# A nanobody against acylphosphatase

The target is acylphosphatase from Gammaproteobacteria.

Target sequence: MSKVCIIAWVYGRVQGVGFRYTTQYEAKRLGLTGYAKNLDDGSVEVVACGEEGQVEKLMQWLKSGGPRSARVERVLSEPHHPSGELTDFRIR

Starting nanobody, numbered sequentially along the chain: QVQLVESGGGLVQAGGSLRLSCAASGFISRIQISHWYRQAPGKEREWVAAITRSGGDTHYADSVKGRFTISRDNAKNTVYLQMNSLKPEDTAVYYCNVLATDDSGESYNYWGQGTQVTVSS

Computed backbone of the complex, before any changes:
Amino acid sequence: MSKVCIIAWVYGRVQGVGFRYTTQYEAKRLGLTGYAKNLDDGSVEVVACGEEGQVEKLMQWLKSGGPRSARVERVLSEPHHPSGELTDFRIR
Amino acid sequence: QVQLVESGGGLVQAGGSLRLSCAASGFISRIQISHWYRQAPGKEREWVAAITRSGGDTHYADSVKGRFTISRDNAKNTVYLQMNSLKPEDTAVYYCNVLATDDSGESYNYWGQGTQVTVSS
């Protein structure tokens, strides 16, 4: 089984700059489910589930700065076990 | 809720070391990230270091890399900041902060009251 889930917290200038939309686009292109959600501390929470290699590609894209409109300062991540089924990649 | 209590601050000469502790209590099972922040007199609060719940991911501000180490002891629900090679510029009130989720899936930051670190030259 090569399906994995990762949760990440992306800090920097990442809200109000199209970050969640662009992350959704990238995740769907990679065949991933999950979500991107703005948090009150200014970070974006990203959950991504799918093939291990494809999840890794998304994580590397985030760590490399994500969309050009954003400024990613740091990304913290952990393995994730979602409480329910994630069947799409949503903006929350 | 989550309550955070910092300790371990004090007065130290430049080049010295201190270890700060942040003890968490209350609804601690939902803590996902622990942070240290600091605020020097007349300056805005700045982020210093972060560690994930598992301890598998850590990050540091450029100004402290190589000198400070964040760690955690899950059995004690405590996060530490080991501060070595201290400089007068490190003088600040140091605050513990955690990101935790509630039952509805909403995330909140919780803050401690802070502990003073003073580095004399």

Every verdict on binding is a prediction drawn from a modelled interface, so structures and outcomes alike are computed rather than measured.

## The CDR loops around target Trp9, Leu39 and Leu76

Q: Binder Leu99, in CDR3, rests against target Trp9 and Leu39. What does the mutation Leu99 to Glu do?

A: Computed binding goes down sharply, and the starting design remains the parent sequence, the best so far and the base for further mutations. No reliable bound structure emerges. A negative charge is probably unwelcome beside hydrophobic residues and the target's acidic Asp41 and Glu45.

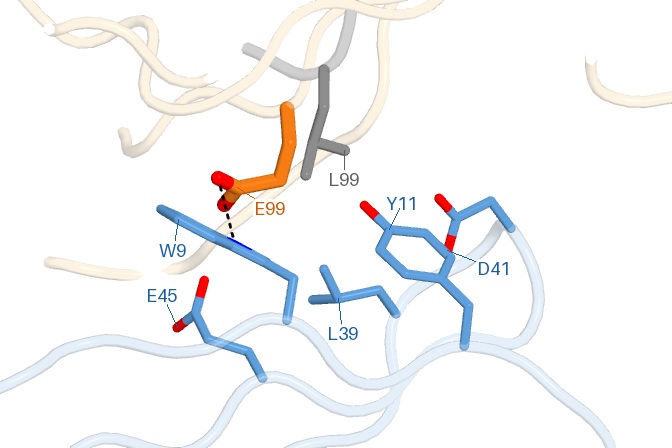
Leu99 to Glu, with the old side chain in gray, the new one in orange, and target Trp9, Tyr11, Leu39, Asp41 and Glu45 in blue. Here and below, any dashes link polar atoms that lie close in one sampled model; the text counts only contacts that most of the models share.

Q: In the binder's CDR2, Ser54 hydrogen-bonds to target Glu78 through backbone and side chain, and Asp57 to the backbone of target Ser77. How does Ser54 to Ile with Asp57 to Glu fare?

A: It comes out behind in the prediction. Ile54 merely leans on Glu78, Glu57 finds no lasting partner, and neighbouring binder residues lose packing against target Arg74 and Leu76. The missing hydrogen bonds are a likely cause, though neither mutation can be singled out.

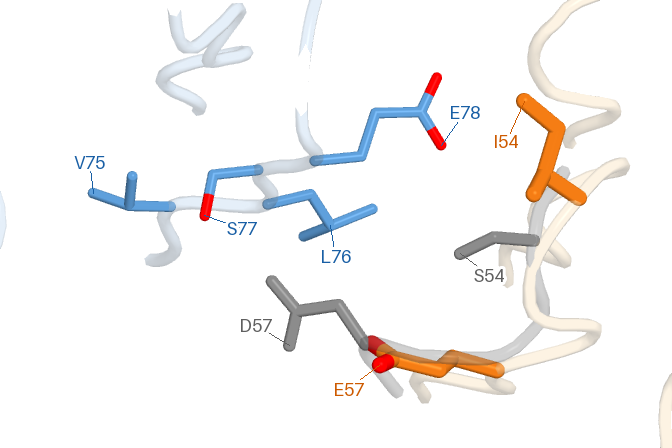
Ser54 to Ile and Asp57 to Glu, beside target Val75, Leu76, Ser77 and Glu78.

Q: Binder Ile33, in CDR1, touches target Trp9 and Leu76. Binder His59, in CDR2, lies against target Arg74 and Leu76 and hydrogen-bonds to the Val75 backbone. What follows from Ile33 to Ala with His59 to Phe?

A: The modelled interaction gets much weaker, and the binder cannot be placed with confidence. Alanine removes hydrophobic bulk and the phenylalanine ring cannot replace histidine's hydrogen bond, so either could be responsible.

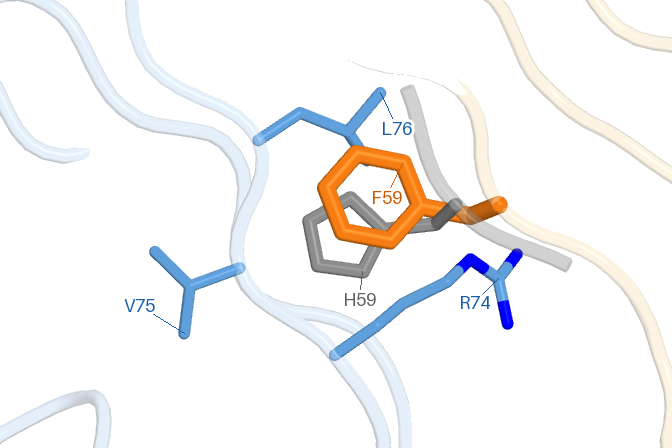
His59 to Phe, with target Arg74, Val75 and Leu76.

Q: Binder Gln32, in CDR1, sits against target Trp9. What is the effect of Gln32 to Tyr?

A: Computed binding goes down. Tyrosine keeps Trp9 and also reaches target Ile7, but binder Ala50 loses contact with target Leu76. Accommodating the ring may shift the binder at the expense of CDR2.

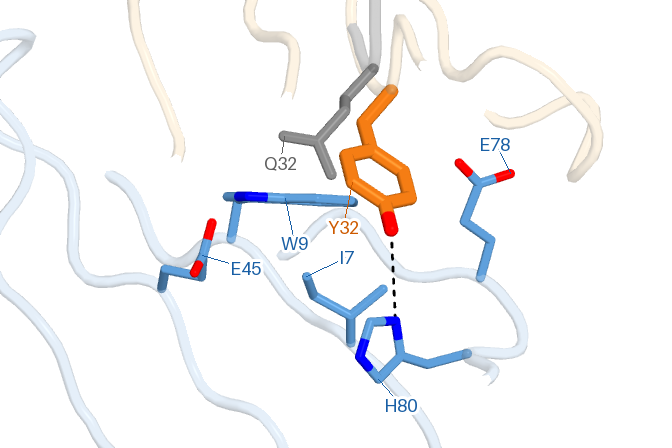
Gln32 to Tyr, near target Ile7, Trp9, Glu45, Glu78 and His80.

Q: Binder Thr52, in CDR2, contacts target Leu76 and Glu78, while binder Asn109, in CDR3, contacts target Asp41. What happens with Thr52 to Glu and Asn109 to Lys?

A: This design falls far behind in the prediction and has no dependable bound arrangement. Lysine could in principle complement Asp41, but Glu52 would bring like charge close to Glu78. That repulsion is plausible, although the pair does not isolate it.

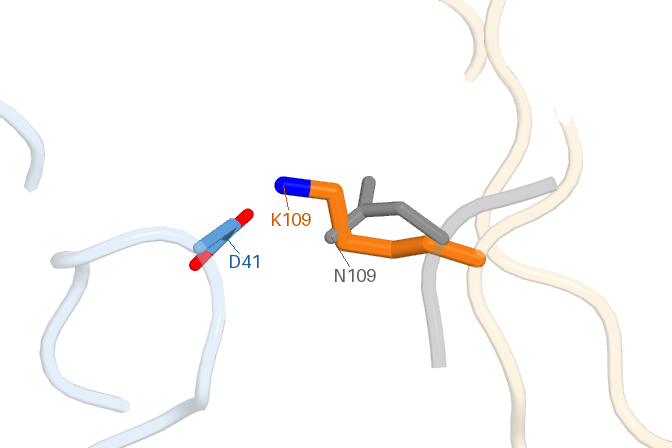
Asn109 to Lys beside target Asp41, with the variant laid onto the earlier design's pose.

Q: Binder Ile33 meets target Trp9 and Leu76. Does Ile33 to Leu, an exchange of isomers, matter?

A: The modelled interaction gets stronger, and this design becomes the parent sequence. Leu33 retains those partners and adds target Tyr11. Branching one carbon farther from the backbone seems to fit this hydrophobic patch better.

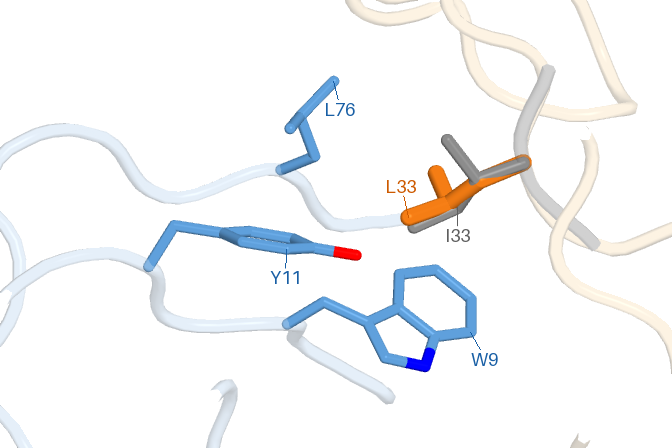
Ile33 to Leu, with target Trp9, Tyr11 and Leu76.

Q: Binder Leu99 still lies against target Trp9 and Leu39. How does Leu99 to Gln compare with the parent sequence?

A: It comes out behind in the prediction. Gln99 only grazes target Trp9, Tyr11, Leu39, Asp41 and Ser43. In this setting, it apparently gives up hydrophobic packing without gaining a steady hydrogen bond.

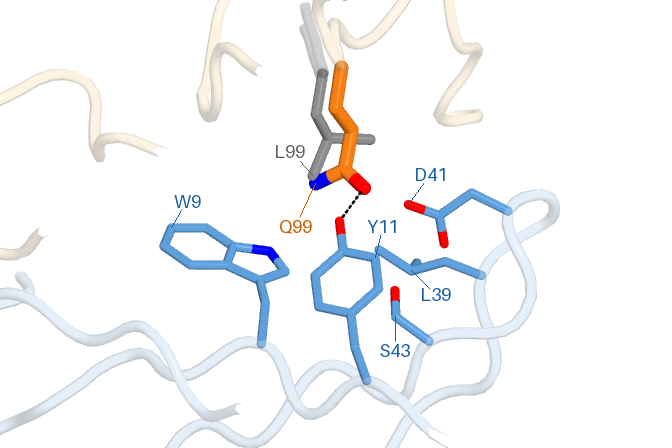
Leu99 to Gln, among target Trp9, Tyr11, Leu39, Asp41 and Ser43.

Q: What about Leu99 to Thr, at the same contact with target Trp9 and Leu39?

A: Computed binding drops steeply. Thr99 makes only glancing contacts, probably because it is too short to fill leucine's place. New hydrogen bonds from binder Ser107 to target Glu45 and from binder Asn109 to the target Asp41 backbone do not compensate.

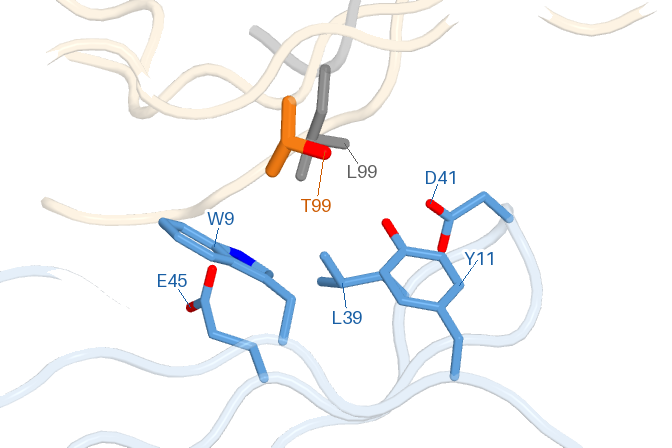
Leu99 to Thr, among target Trp9, Tyr11, Leu39, Asp41 and Glu45.

## CDR1 and CDR2 along the target's strands

Q: In the present parent sequence, binder Thr52 rests on target Leu76. What does Thr52 to Ala do?

A: The modelled interaction becomes far weaker. Alanine scarcely reaches target Leu76 and Ser77, which suggests that threonine's extra bulk is needed to close the gap to this strand.

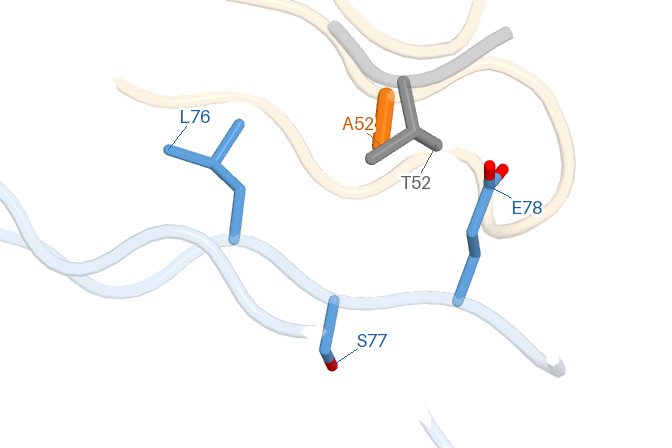
Thr52 to Ala, beside target Leu76, Ser77 and Glu78.

Q: Binder Ile31, in CDR1, has no consistent contact with the target. What comes of Ile31 to Arg?

A: Computed binding goes up, and Arg31 joins Leu33 in the parent sequence. Arginine lies against target Ile7, Glu45 and His80 and hydrogen-bonds to Tyr35, despite the like charge of target Arg92 nearby. Its length and polar tip probably reach a surface that isoleucine cannot.

Other contacts shift too. Target Glu78 gains packing and a hydrogen bond from binder Thr52, plus a bond from the binder's Arg53 backbone. Binder Gln32 and Leu99 stop packing against target Trp9, as does binder His35 against target Tyr11.

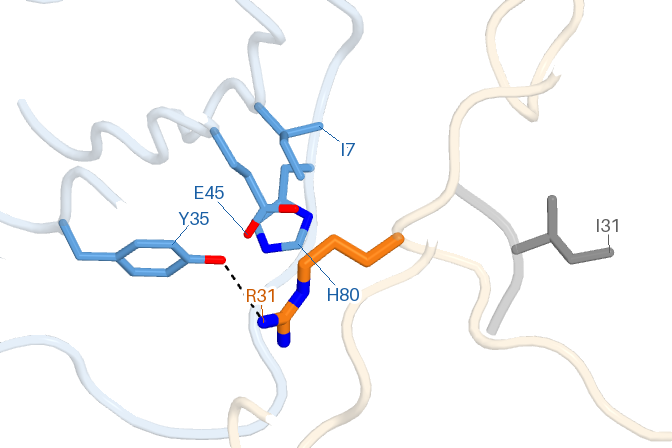
Ile31 to Arg with target Ile7, Tyr35, Glu45 and His80, the old binder laid onto the new pose.

Q: Binder Thr52 now touches target Leu76 and Glu78, hydrogen-bonding to the latter. How does Thr52 to Ile fare?

A: It lands far behind in the prediction, without a trustworthy bound structure. Isoleucine keeps the branching but loses the hydroxyl and adds bulk. Taken with the alanine and glutamate designs, this points to a site suited to a small, neutral hydrogen-bond donor.

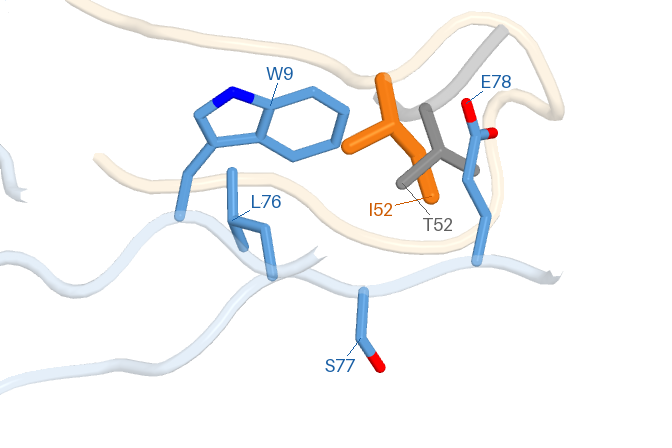
Thr52 to Ile, with target Trp9, Leu76, Ser77 and Glu78.

Q: Binder Asp57 leans on target Leu76 and hydrogen-bonds to the Ser77 backbone. What is the result of Asp57 to Ser?

A: Computed binding goes down a long way. Serine preserves the hydrogen bond but not the packing, and the binder's Arg53 backbone loses its bond to target Glu78. Aspartate may help seat the whole loop.

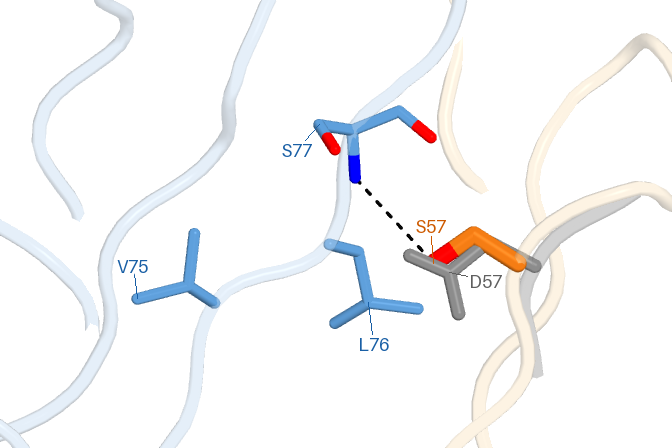
Asp57 to Ser, beside target Val75, Leu76 and Ser77.

Q: Binder Gln32 now just brushes target Trp9, while binder His59 contacts target Arg74 and Leu76 and hydrogen-bonds to the Val75 backbone. What happens with Gln32 to Leu and His59 to Leu?

A: The modelled interaction weakens greatly. Leu32 settles against Trp9 and Leu59 keeps histidine's packing, but the bond to Val75 disappears. Binder His35 and Asn109 gain contacts, whereas binder Arg31 leaves target Ile7 and His80, and binder Arg53 releases target Glu78. The losses appear to outweigh the added packing, with each mutation's share unknown.

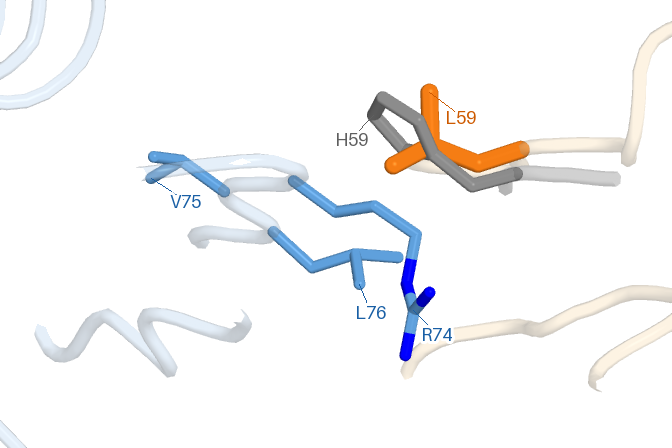
His59 to Leu, with target Arg74, Val75 and Leu76.

Q: Binder Asp57 engages target Leu76 and the Ser77 backbone. What does Asp57 to Glu do on its own?

A: The design comes out far behind in the prediction. Glu57 keeps the hydrogen bond and touches both target residues, yet binder Thr52 and Arg53 lose their hold on target Glu78. With charge unchanged, the likely explanation is that the extra methylene displaces CDR2.

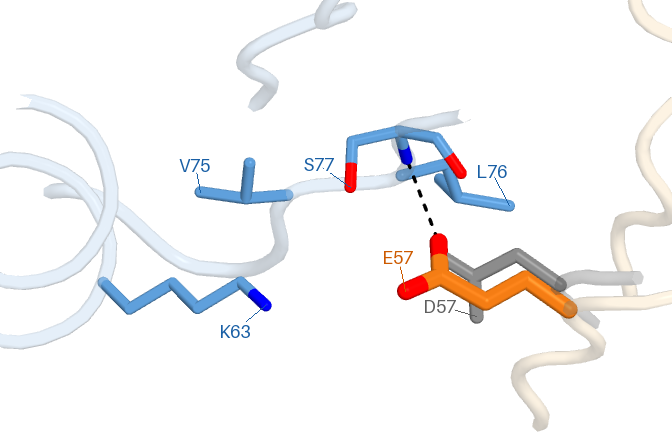
Asp57 to Glu, near target Lys63, Val75, Leu76 and Ser77.

Q: Binder Arg31 contacts target Ile7, Tyr35, Glu45 and His80, and binder Arg53 bonds to target Glu78 through its backbone. How does Arg31 to Lys with Arg53 to Tyr compare?

A: Computed binding is about unchanged, and the parent sequence stays. Lys31 keeps Ile7, His80 and the Tyr35 hydrogen bond, shedding both the Glu45 contact and the closeness to target Arg92. Tyr53 keeps the backbone bond, which needs no particular side chain, while binder Asp57 slips off target Leu76. Both mutations may be tolerated, or their effects may cancel.

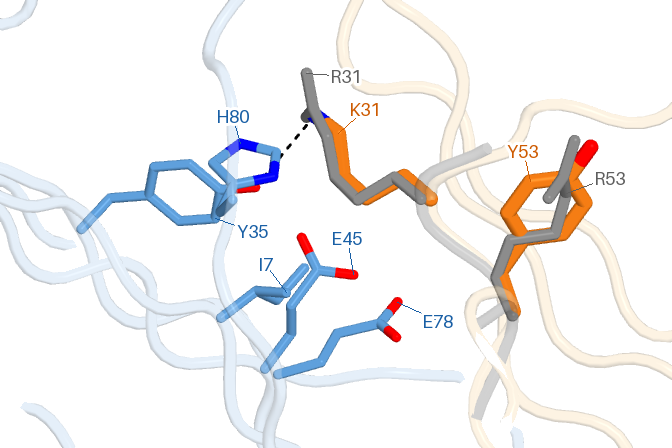
Arg31 to Lys and Arg53 to Tyr, with target Ile7, Tyr35, Glu45, Glu78 and His80.

## CDR3 and the target's Lys37 to Asp41 stretch

Q: Binder Leu99 now sits against target Leu39 and Asp41, and the backbone of binder Gly105 hydrogen-bonds to target Lys37. What follows from Leu99 to Gln with Gly105 to Asp?

A: The pair comes out ahead in the prediction, and both enter the parent sequence. Gln99 keeps the packing and hydrogen-bonds to target Asp40 and the Asp41 backbone. Asp105 retains the Lys37 bond and forms a salt bridge with target Arg92. Elsewhere, binder Arg31 gains a salt bridge to target Glu45 and binder His35 packs against target Tyr11 again, while binder His59 leaves target Arg74.

Gln99 alone lowered computed binding earlier, when leucine still had target Trp9 to lose. The arrangement that came with Arg31 may suit glutamine better, or Asp105 may supply the gain.

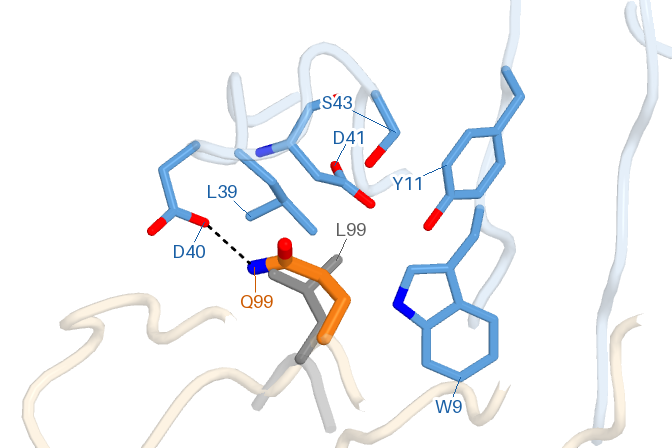
Leu99 to Gln, with target Trp9, Tyr11, Leu39, Asp40, Asp41 and Ser43.

## In and around the target's Trp9 and Leu76 patch

Q: Binder Thr58, in CDR2, only skims target Leu76. What does Thr58 to Leu do?

A: The modelled interaction holds roughly level, and the mutation is not carried forward. Leucine hardly reaches Leu76 either, so this position probably contributes little directly.

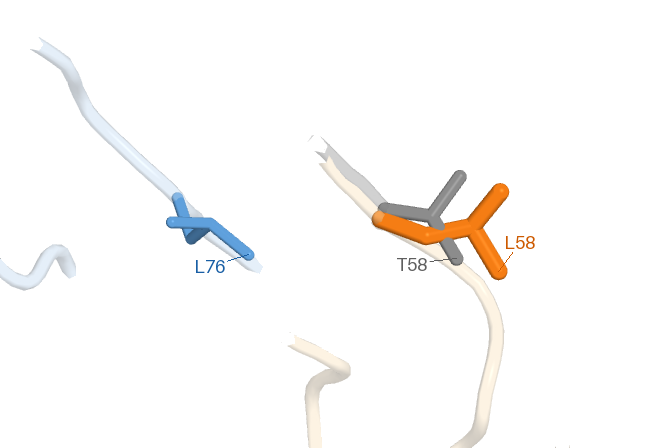
Thr58 to Leu, near target Leu76.

Q: Binder Leu33 nestles against target Trp9, Tyr11 and Leu76. How does Leu33 to Tyr fare?

A: Computed binding falls sharply. Tyrosine keeps Trp9 and Leu76 and hydrogen-bonds to target Asp41 and Ser43, but it loses Tyr11, and binder Asp57 loses Leu76. The ring is probably too large for a snug fit, whatever its hydroxyl adds.

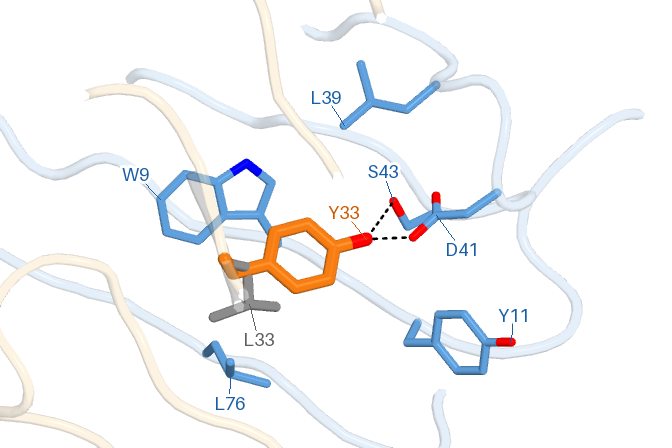
Leu33 to Tyr, among target Trp9, Tyr11, Leu39, Asp41, Ser43 and Leu76.

Q: Binder Gln32 makes only faint contact with target Trp9. What is the effect of Gln32 to Gly?

A: The modelled interaction gets weaker. Gly32 is similarly marginal, and binder Thr52 gains contact with Trp9, so the contacts do not explain the result. Glycine may make CDR1 too flexible.

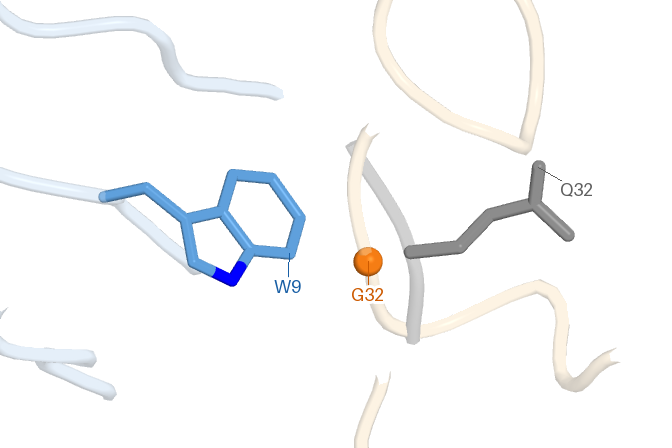
Gln32 to Gly, beside target Trp9.

## The whole interface

The best design overall carries Ile31 to Arg, Ile33 to Leu, Leu99 to Gln and Gly105 to Asp. It comes out far ahead of the start in the prediction, with a confidently modelled interface.

Final sequence: QVQLVESGGGLVQAGGSLRLSCAASGFISRRQLSHWYRQAPGKEREWVAAITRSGGDTHYADSVKGRFTISRDNAKNTVYLQMNSLKPEDTAVYYCNVQATDDSDESYNYWGQGTQVTVSS

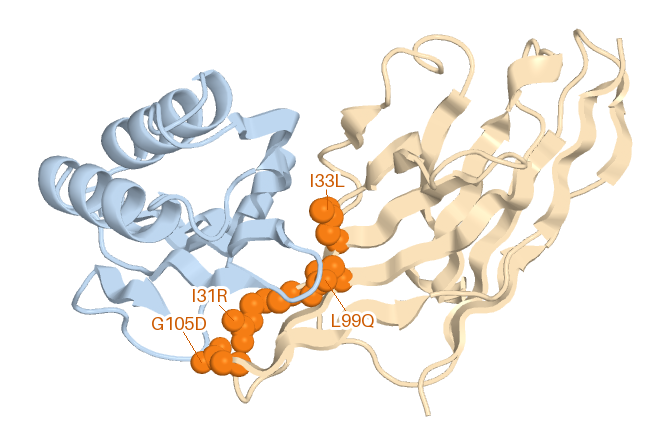
The final complex, with the target pale blue, the binder pale orange and the side chains that differ from the start as orange spheres.

## What this target wants from a binder

On the hydrophobic patch of target Trp9, Tyr11 and Leu76, the predictions favor a medium-sized aliphatic side chain at binder position 33, with leucine ahead of isoleucine and tyrosine. Binder His35, Trp47 and Ala50 add contacts with target Tyr11, Arg74 and Leu76, respectively.

Along the target strand from Val75 to Glu78, they favor the original polar CDR2 residues. Binder Thr52 and Ser54 offer small hydroxyl side chains to Glu78, while Asp57 and His59 hydrogen-bond to the target backbone. The evidence is firmest for positions 52 and 57, which were mutated alone.

Around these, they favor a long, positive side chain at binder position 31, reaching target Tyr35 and Glu45. With Arg31 present, they also favor the combination of a neutral amide at 99, facing target Asp40 and Asp41, and an acid at 105, facing target Arg92. Binder Thr101 supports this region by touching target Lys37 and hydrogen-bonding to Glu45.

The predictions disfavor glutamate or threonine at binder position 99, tyrosine at 32 or 33, glycine at 32, shortening or lengthening Asp57, and trading CDR2's hydrogen-bonding side chains for hydrophobic ones. Designs that gain a local contact while loosening CDR2's grip on target Leu76 or Glu78 repeatedly lose computed binding.